Replacements in a minibinder against the oxidoreductase YfjR

The target is the oxidoreductase YfjR from the Pseudomonas syringae group.

Target sequence: MSSLKIAVLGTGLMGYGMAMNIAKSGHQTSVWNRTQSKANPLSEFDISIAPEAASAVSEADIVVTMLIDAQAVKEVMNTALPALKKNAIWLQCSTVGLEGTLQLAAMAKSYSVPFFDSPVLGSKDAAEDGSLIVVSSGPSDLKDTVTPVFEAIGSRIMWMGENPKETLNN

Starting binder, a 65-residue minibinder: MKKEEIRELLKKYREAVKFFIKEFIKVVMKNEDDSEDLDEIIKQFISITEKFAYEFIDLLIEKLQ

A model of the two together, with the target as the first chain:
């Protein structure tokens, strides 16, 4: 059983079910939400509820963001990025649009943090069922490392713009 | 110039878009009575559609260099 330390920042409409499924798949899971009451019920799933985003991510191998918009992600990651341990990976799942994604990718680059742009398609129920469609791009050499998180939250992973270059270039 | 590689890239892009649109329609139909979910699903669709276009164009530029 592969065991990773995963932090999920944002436990609103979608993030709650995502965190639940990540923990159920056997990963040591920490969560943070600005409105803590939306995170508190996750303690039933052996999930740690952090009081601050920085403490949620300090031991994480992978950080997942699922927040309302690009501004919310930027505000939270301003404190979380400096707190990441070396070689931690950022999976950005929030719906932030193209311009938001480019700004967040630049932010990750400035901290030398590997970044996967990983929006999802699905409802609250799909998040709770682990049946989201994940559309992800990022560093090909880390794809196998992050795949277990995507498999916990989704029924289909669509890899884009990353390096199945052998598939697309050949 | 590798026209066959570009043709295969275009075919893969077409199939990915086709699959994504079909899945989007299913998600909308399943959630047609929940306005909060639908609003979020539409935002997801727009954002992912932008991602498809941007990343496909970048990959095509890379292949043409």
């Amino acid at each position: 059983m592969s065991s990773l330390k995963i932090a999920v920042l944002g436990t609103g409409l979608m993030g709650y079910g995502m965190a639940m499924n990540i923990a159920k798949s056997g990963h040591q899971t920490s969560v943070w939400n600005r409105t803590q009451s939306k995170a508190n019920p996750l303690s039933e799933f052996d999930i740690s509820i952090a009081p601050e985003a920085a403490s949620a991510v300090s031991e994480a191998d992978i950080v997942v963001t699922m927040l309302i918009d690009a501004q919310a992600v930027k505000e939270v990651m301003n404190t979380a990025l400096p707190a990441l341990k070396k070689n931690a990976i950022w999976l950005q799942c929030s719906t932030v649009g193209l311009e938001g994604t480019l700004q967040l990718a630049a932010m990750a680059k400035s901290y030398s943090v590997p970044f996967f742009d990983s929006p999802v398609l699905g409802s609250k129920d799909a998040a709770e069922d682990g049946s989201l469609i994940v559309v992800s791009s990022g560093p090909s050499d880390l794809k196998d490392t992050v795949t277990p998180v995507f498999e916990a939250i989704g029924s289909r992973i669509m890899w884009m713009g990353e390096n199945p270059k052998e598939t697309l270039n050949n | 110039m590798k026209k066959e590689e570009i043709r295969e890239l275009l075919k893969k892009y077409r199939e990915a878009v086709k699959f994504f649109i079909k899945e989007f329609i299913k998600v909308v139909m399943k959630n047609e009575d929940d306005s909060e979910d639908l609003d979020e699903i539409i935002k997801q669709f727009i954002s992912i559609t932008e991602k498809f276009a941007y990343e496909f164009i970048d990959l095509l530029i890379e292949k043409l260099q």

Every structure and every effect on binding here is a computer prediction, not a measurement.

Round 1 tries E55R against the starting design, the initial reference, and the model expects binding to hold. On the binder's second helix, E55 hydrogen bonds to the target's S137 but sits near the negative D117. Arginine removes that clash of charges and reaches the target backbone at M160 and E162. Meanwhile the binder's E40 and K51 lose hydrogen bonds, so gains and losses may cancel. The reference keeps E55.

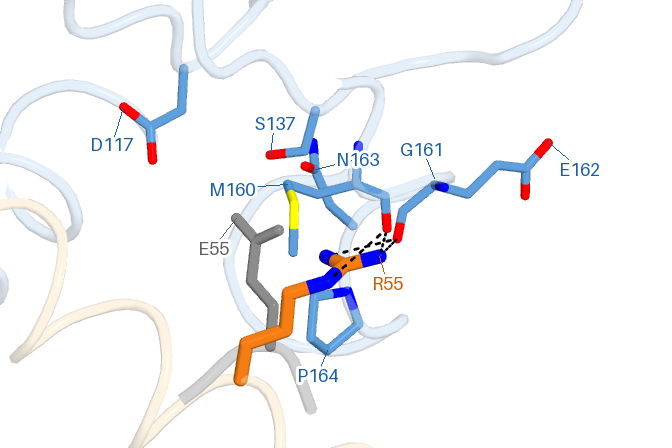
E55R, with the old side chain in gray, the new one in orange and target residues in blue, including D117, S137, M160 and E162. These views use one predicted model apiece and draw its polar contacts as dashes; the discussion ignores those that don't recur across predictions.

For F19Q+N31H in round 2, predicted binding is lower. Both positions are on the first helix. F19 lies against the target's R156 and M158, which the polar glutamine hardly reaches. Histidine at 31 adds a hydrogen bond to the target's S123, while the binder's D37 and E40 lose theirs. The lost nonpolar cover over M158 is a plausible cause, though the two replacements cannot be separated. Neither is kept.

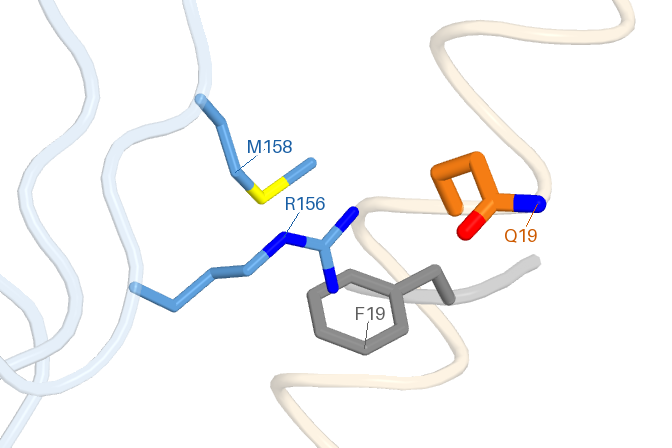
F19Q with the target's R156 and M158.

Round 3 is A16L+K63E, and the computed call is no difference. Leucine extends from the first helix to rest on the target's M158, which alanine only grazed. At the end of the second helix, glutamate gives up lysine's marginal contact with the target's L168. Both changes seem peripheral, and the reference stays.

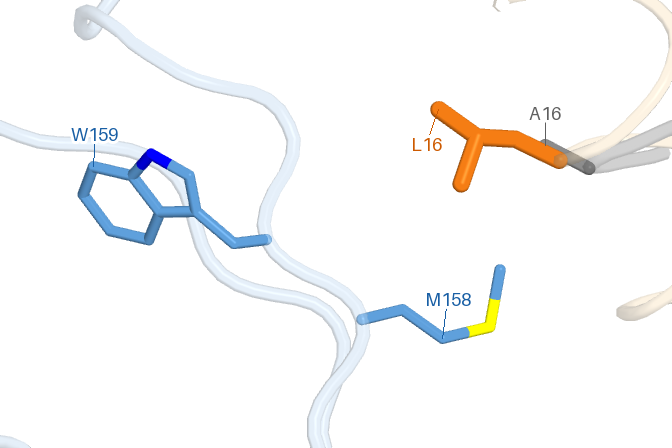
A16L with the target's M158 and W159.

In round 4, K12Y+F20Y compares unfavorably with the reference in computed binding. K12 has no lasting contact, and tyrosine there only brushes the target's W159, N163 and P164. At binder position 20, the ring moves from the target's L121 to M158. The added hydroxyl may suit this greasy patch poorly, pushing the ring off its leucine partner. The pair is dropped.

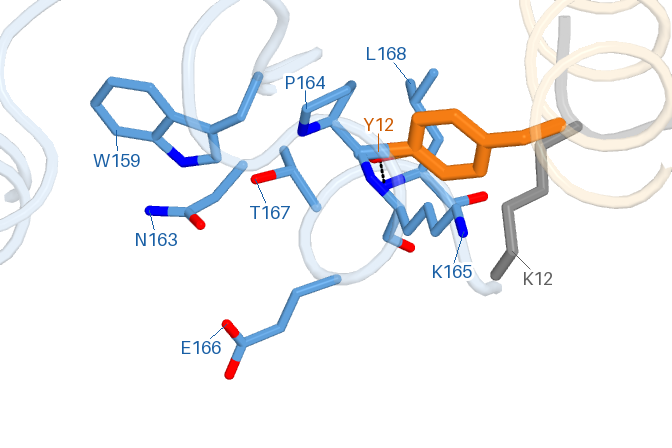
K12Y with target residues including W159, N163 and P164.

The predicted outcome of round 5, L9V+E50R, is a loss of binding. Binder position 9 is off the interface with either side chain. E50, on the second helix, lies against the target's L98 and hydrogen bonds to its backbone, whereas arginine finds no stable partner. The binder's S47 also loses its bond to the target's G97. A carboxylate can accept a bond from a backbone NH and arginine's side chain cannot, which may explain the loss. E50 and L9 stay.

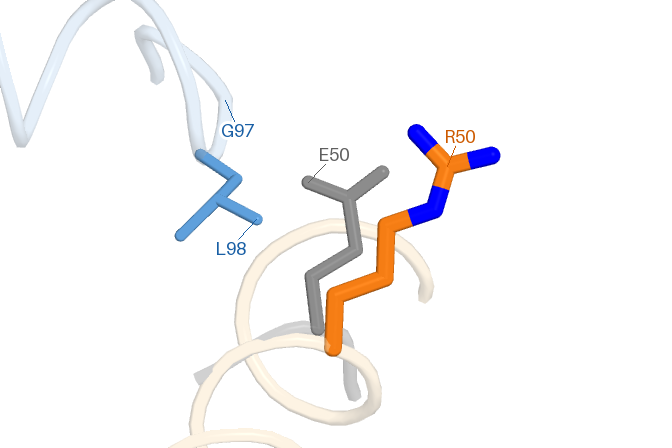
E50R with the target's G97 and L98.

For E40D+Q44M in round 6, the model expects binding to stay level. The shorter aspartate loses glutamate's contacts with the target's L13 and T95. Methionine gives up glutamine's hydrogen bond to the target backbone at G122, but stays on L121 and reaches M14. New nonpolar contact may offset the lost polar bonds on this stretch of the second helix. The reference is unchanged.

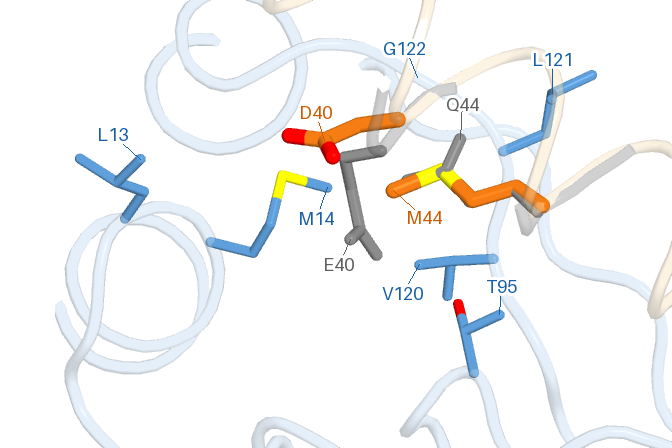
Q44M and E40D with target residues including L13, M14, T95, L121 and G122.

With F20H+L59I in round 7, binding to the target is predicted to be lower. The smaller, more polar histidine scarcely meets the target's L121, where phenylalanine sat snugly. Isoleucine, branched close to the backbone, loses leucine's contact with the target's L168. Each gives up nonpolar contact, so either could be responsible, and neither is carried forward.

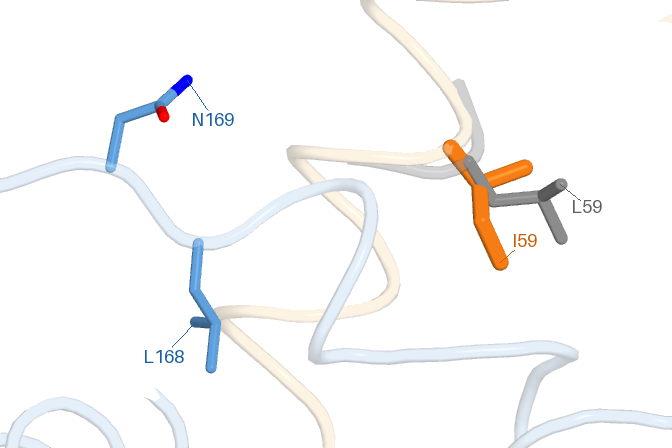
L59I with the target's L168 and N169.

Round 8 is A16S+F52M, and the model's call is better. Serine, like alanine, only skims the target's M158. On the second helix, F52 touched the target's M158 and M160, while methionine keeps just M160. A flexible chain may fit here more comfortably than a rigid ring, but the contacts do not explain the gain or say which replacement supplies it. This design becomes the reference.

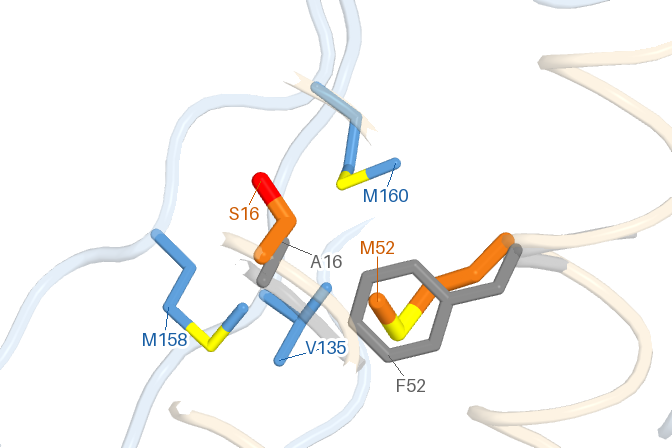
F52M and A16S with the target's V135, M158 and M160.

Set against the new reference, D37F+E55D in round 9 is negative for computed binding. Phenylalanine rests on the target's S123 as aspartate did, putting a large nonpolar ring beside a small polar residue. Aspartate at 55 keeps both the bond to the target's S137 and the unfavorable closeness to D117. The cost may lie elsewhere, since the binder's V27 leaves the target's L121 and E50 loses its backbone bond to L98. Both are discarded.

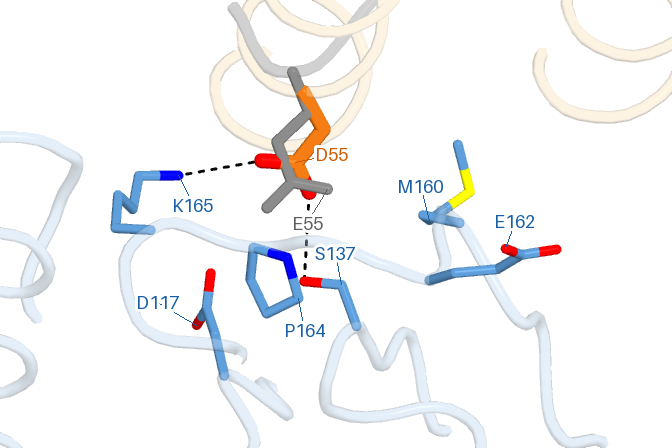
E55D with target residues including D117 and S137.

The modelled outcome of E23K, alone in round 10, is a loss of binding. Either side chain can lie along the target's I133 from the first helix, but lysine brings a positive charge near the target's R156. Since the packing survives, the charge reversal is the likely cause. E23 stays.

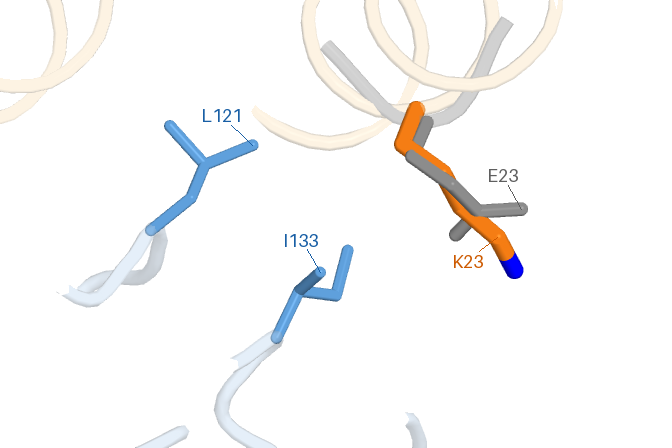
E23K with the target's L121 and I133.

For F24Y+K51R in round 11, the model expects little change in binding. Tyrosine keeps phenylalanine's contact with the target's L121, so a hydroxyl seems tolerable at binder position 24. Arginine preserves lysine's salt bridge to the target's D117, loses the hydrogen bonds to S137 and the D117 backbone, and shifts toward L98, T101 and M160. It looks like an even trade, and the reference stands.

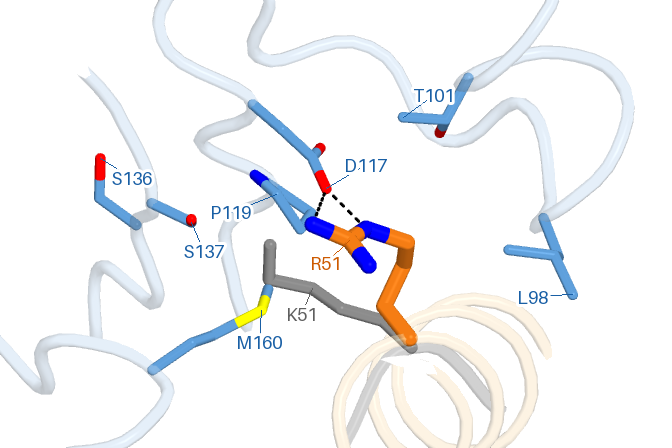
K51R with target residues including L98, T101, D117 and M160.

For E62A in round 12, predicted binding is steady. E62, near the binder's C terminus, paired with the target's K165 in the starting design, but has no persistent contact in the current reference. Alanine has none either, so there is apparently little to lose. The replacement is not adopted.

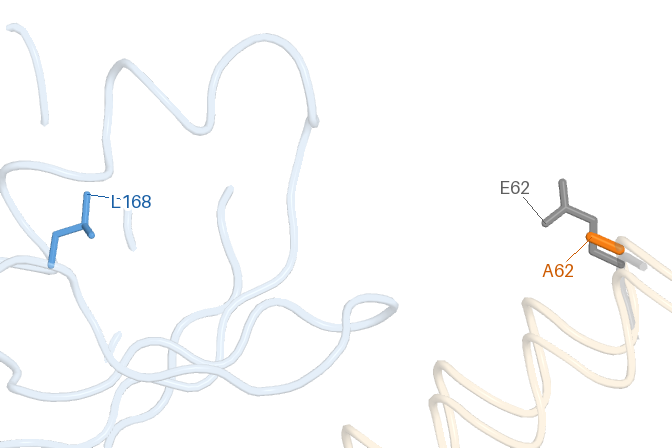
E62A with the target's L168.

Round 13 is I48M+E55N, and the predicted call is much worse. I48 sits mid-interface on the target's P119, V120 and V135, and methionine keeps these and adds L121. Asparagine at 55 sheds the charge near the target's D117 but loses the S137 bond and barely reaches P164. The binder's K51 also slips off the target's V135 and S136. Methionine may fit less well than the compact isoleucine, or position 55 may need an anchor, and this pair cannot tell us which. It is dropped.

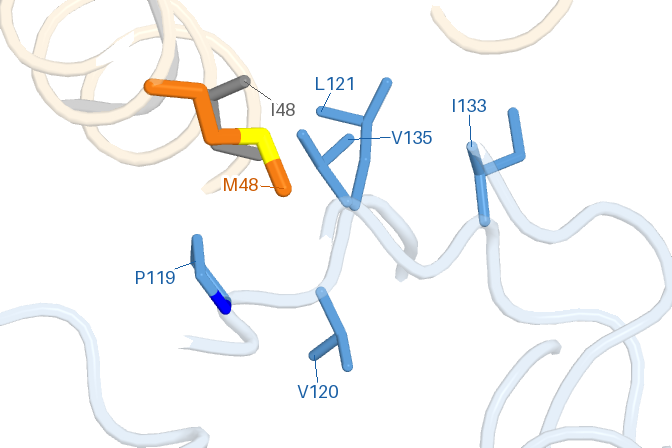
I48M with target residues including P119, V120, L121 and V135.

In round 14, F19R+M52V comes out below the reference in computed binding. Arginine loses phenylalanine's packing on the target's R156 and M158 and places its own positive charge beside R156. Valine still touches the target's M160, though the binder's F20 comes off L121. As with glutamine earlier, a polar side chain at 19 is the likelier culprit. Neither replacement is kept.

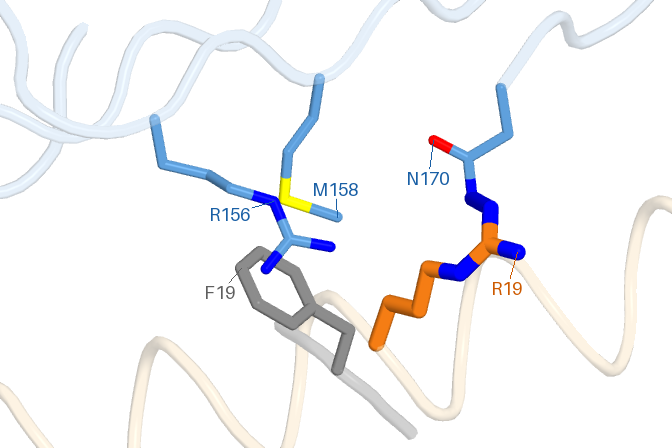
F19R with target residues including R156 and M158.

The predicted outcome of F19I+D58M in round 15 is a gain in binding. Isoleucine keeps a nonpolar surface against the target's R156 and M158, and the binder's E23 now forms a salt bridge with R156. Late in the second helix, methionine exchanges aspartate's contact with the target's K165 for one with P164, whose ring suits a greasy partner. Either replacement could account for the gain, and both enter the reference.

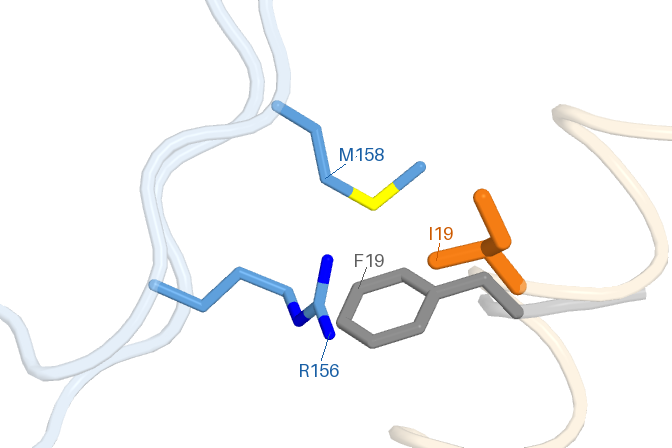
F19I with the target's R156 and M158.

Round 16 returns to E55R, and the model expects binding to rise. Arginine again trades the S137 bond and the repulsion from the target's D117 for backbone bonds to M160 and E162, and here it lies along M160, G161 and P164. The binder's K51 gains a bond to the target's T101 while losing one to the D117 backbone. The same replacement was neutral in round 1, so its value seems to depend on its surroundings, perhaps the binder's new M52 and M58. R55 joins the reference.

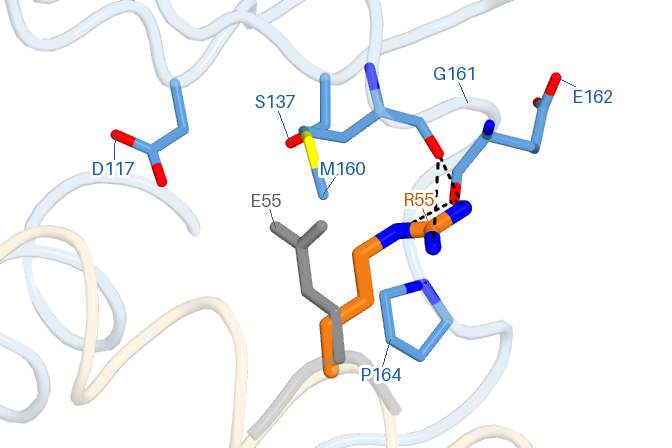
E55R with target residues including D117, M160, G161, E162 and P164.

With I41F+S47A in round 17, predicted binding is far lower. Phenylalanine presses on the target's G122 and S123, a loop that isoleucine only brushed, and the binder's N31 loses its hydrogen bond to S123. Alanine has no hydroxyl to maintain serine's bond to the target backbone at G97. Crowding at one loop, a lost anchor at the other, or both could explain the drop. The reference stays.

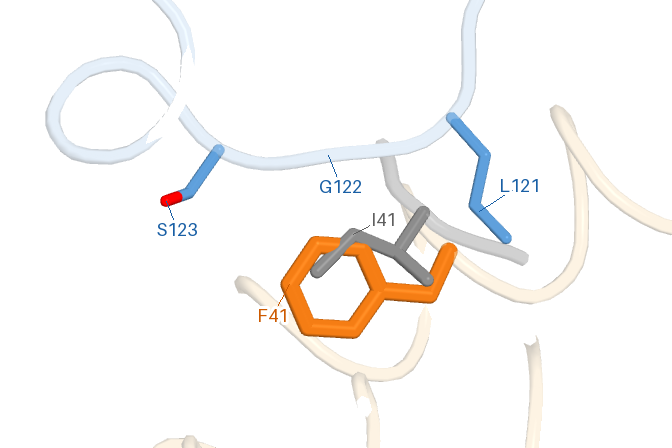
I41F with the target's L121, G122 and S123.

Round 18 is K51E, and the computed call is no difference. The salt bridge with the target's D117 gives way to a pairing of like charges, yet glutamate keeps the contacts with L98 and T101, including the T101 hydrogen bond. In this reference, those contacts may matter more than the charge does. K51 is retained.

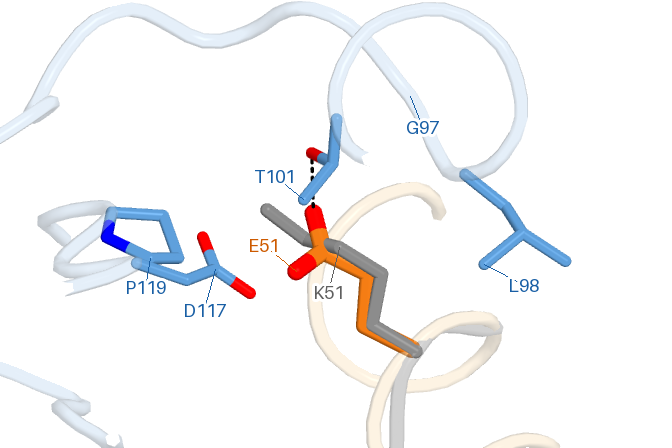
K51E with target residues including L98, T101 and D117.

Relative to the reference, E23K+L59Y in round 19 is strongly negative for computed binding. Lysine loses glutamate's contact with the target's I133 and its salt bridge to R156, and tyrosine loses leucine's contact with P164. The binder's S16, I19 and F20 also lose partners, while its R7 now meets the target's L168 and N169, suggesting that the whole binder has shifted. E23K was unfavorable alone, but tyrosine may add to the damage. Neither is kept.

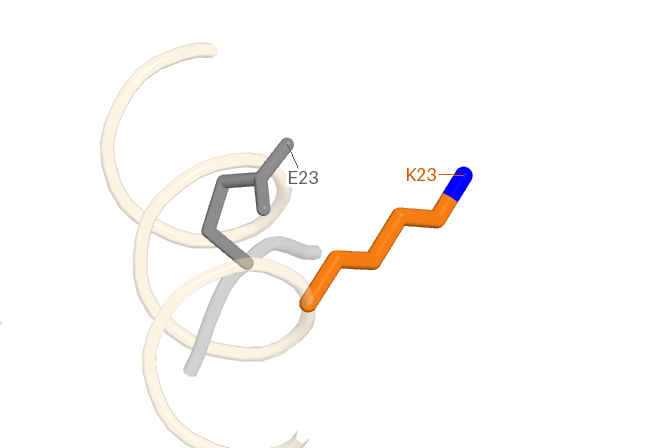
E23K, with the old binder laid onto the new pose and no target residue close enough to be drawn.

The best design is the one from round 16, carrying A16S+F19I+F52M+E55R+D58M. It is predicted to bind far better than the starting design, and its interface is modelled with confidence.

Final sequence: MKKEEIRELLKKYRESVKIFIKEFIKVVMKNEDDSEDLDEIIKQFISITEKMAYRFIMLLIEKLQ

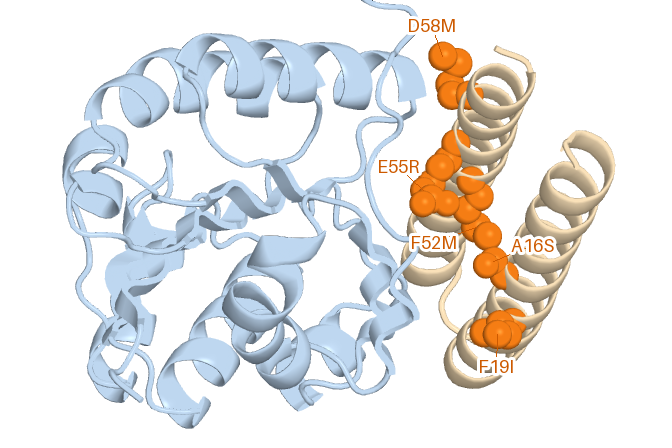
The final complex, with the target in pale blue, the binder in pale orange and side chains that differ from the start as orange spheres.

The predictions favor a binder that covers the target's nonpolar patch around P119, L121, V135, M158 and M160. On the first helix, that means a nonpolar residue such as isoleucine at 19, phenylalanine at 20, a ring at 24 and valine at 27. On the second, the best design uses I48 and M52, with M58 and L59 against the target's P164.

Around that patch, they favor glutamate at binder position 23 facing the target's R156, and S47 and E50 bonding to the target backbone at G97 and L98. Arginine at 55, reaching the target backbone at M160 and E162, helps once the other retained replacements are present. Position 51 accepts a long side chain of either charge, and 62 tolerated alanine where it was tried.

The clearest thing to avoid is a positive charge at 23, near the target's R156. Designs with more polar residues at 19 or 20, short polar residues at 55, arginine at 50, replacements for L59, or phenylalanine at 37 or 41 beside the target's S123 are also predicted to bind less well. Each of those came with a second replacement, so they are softer warnings.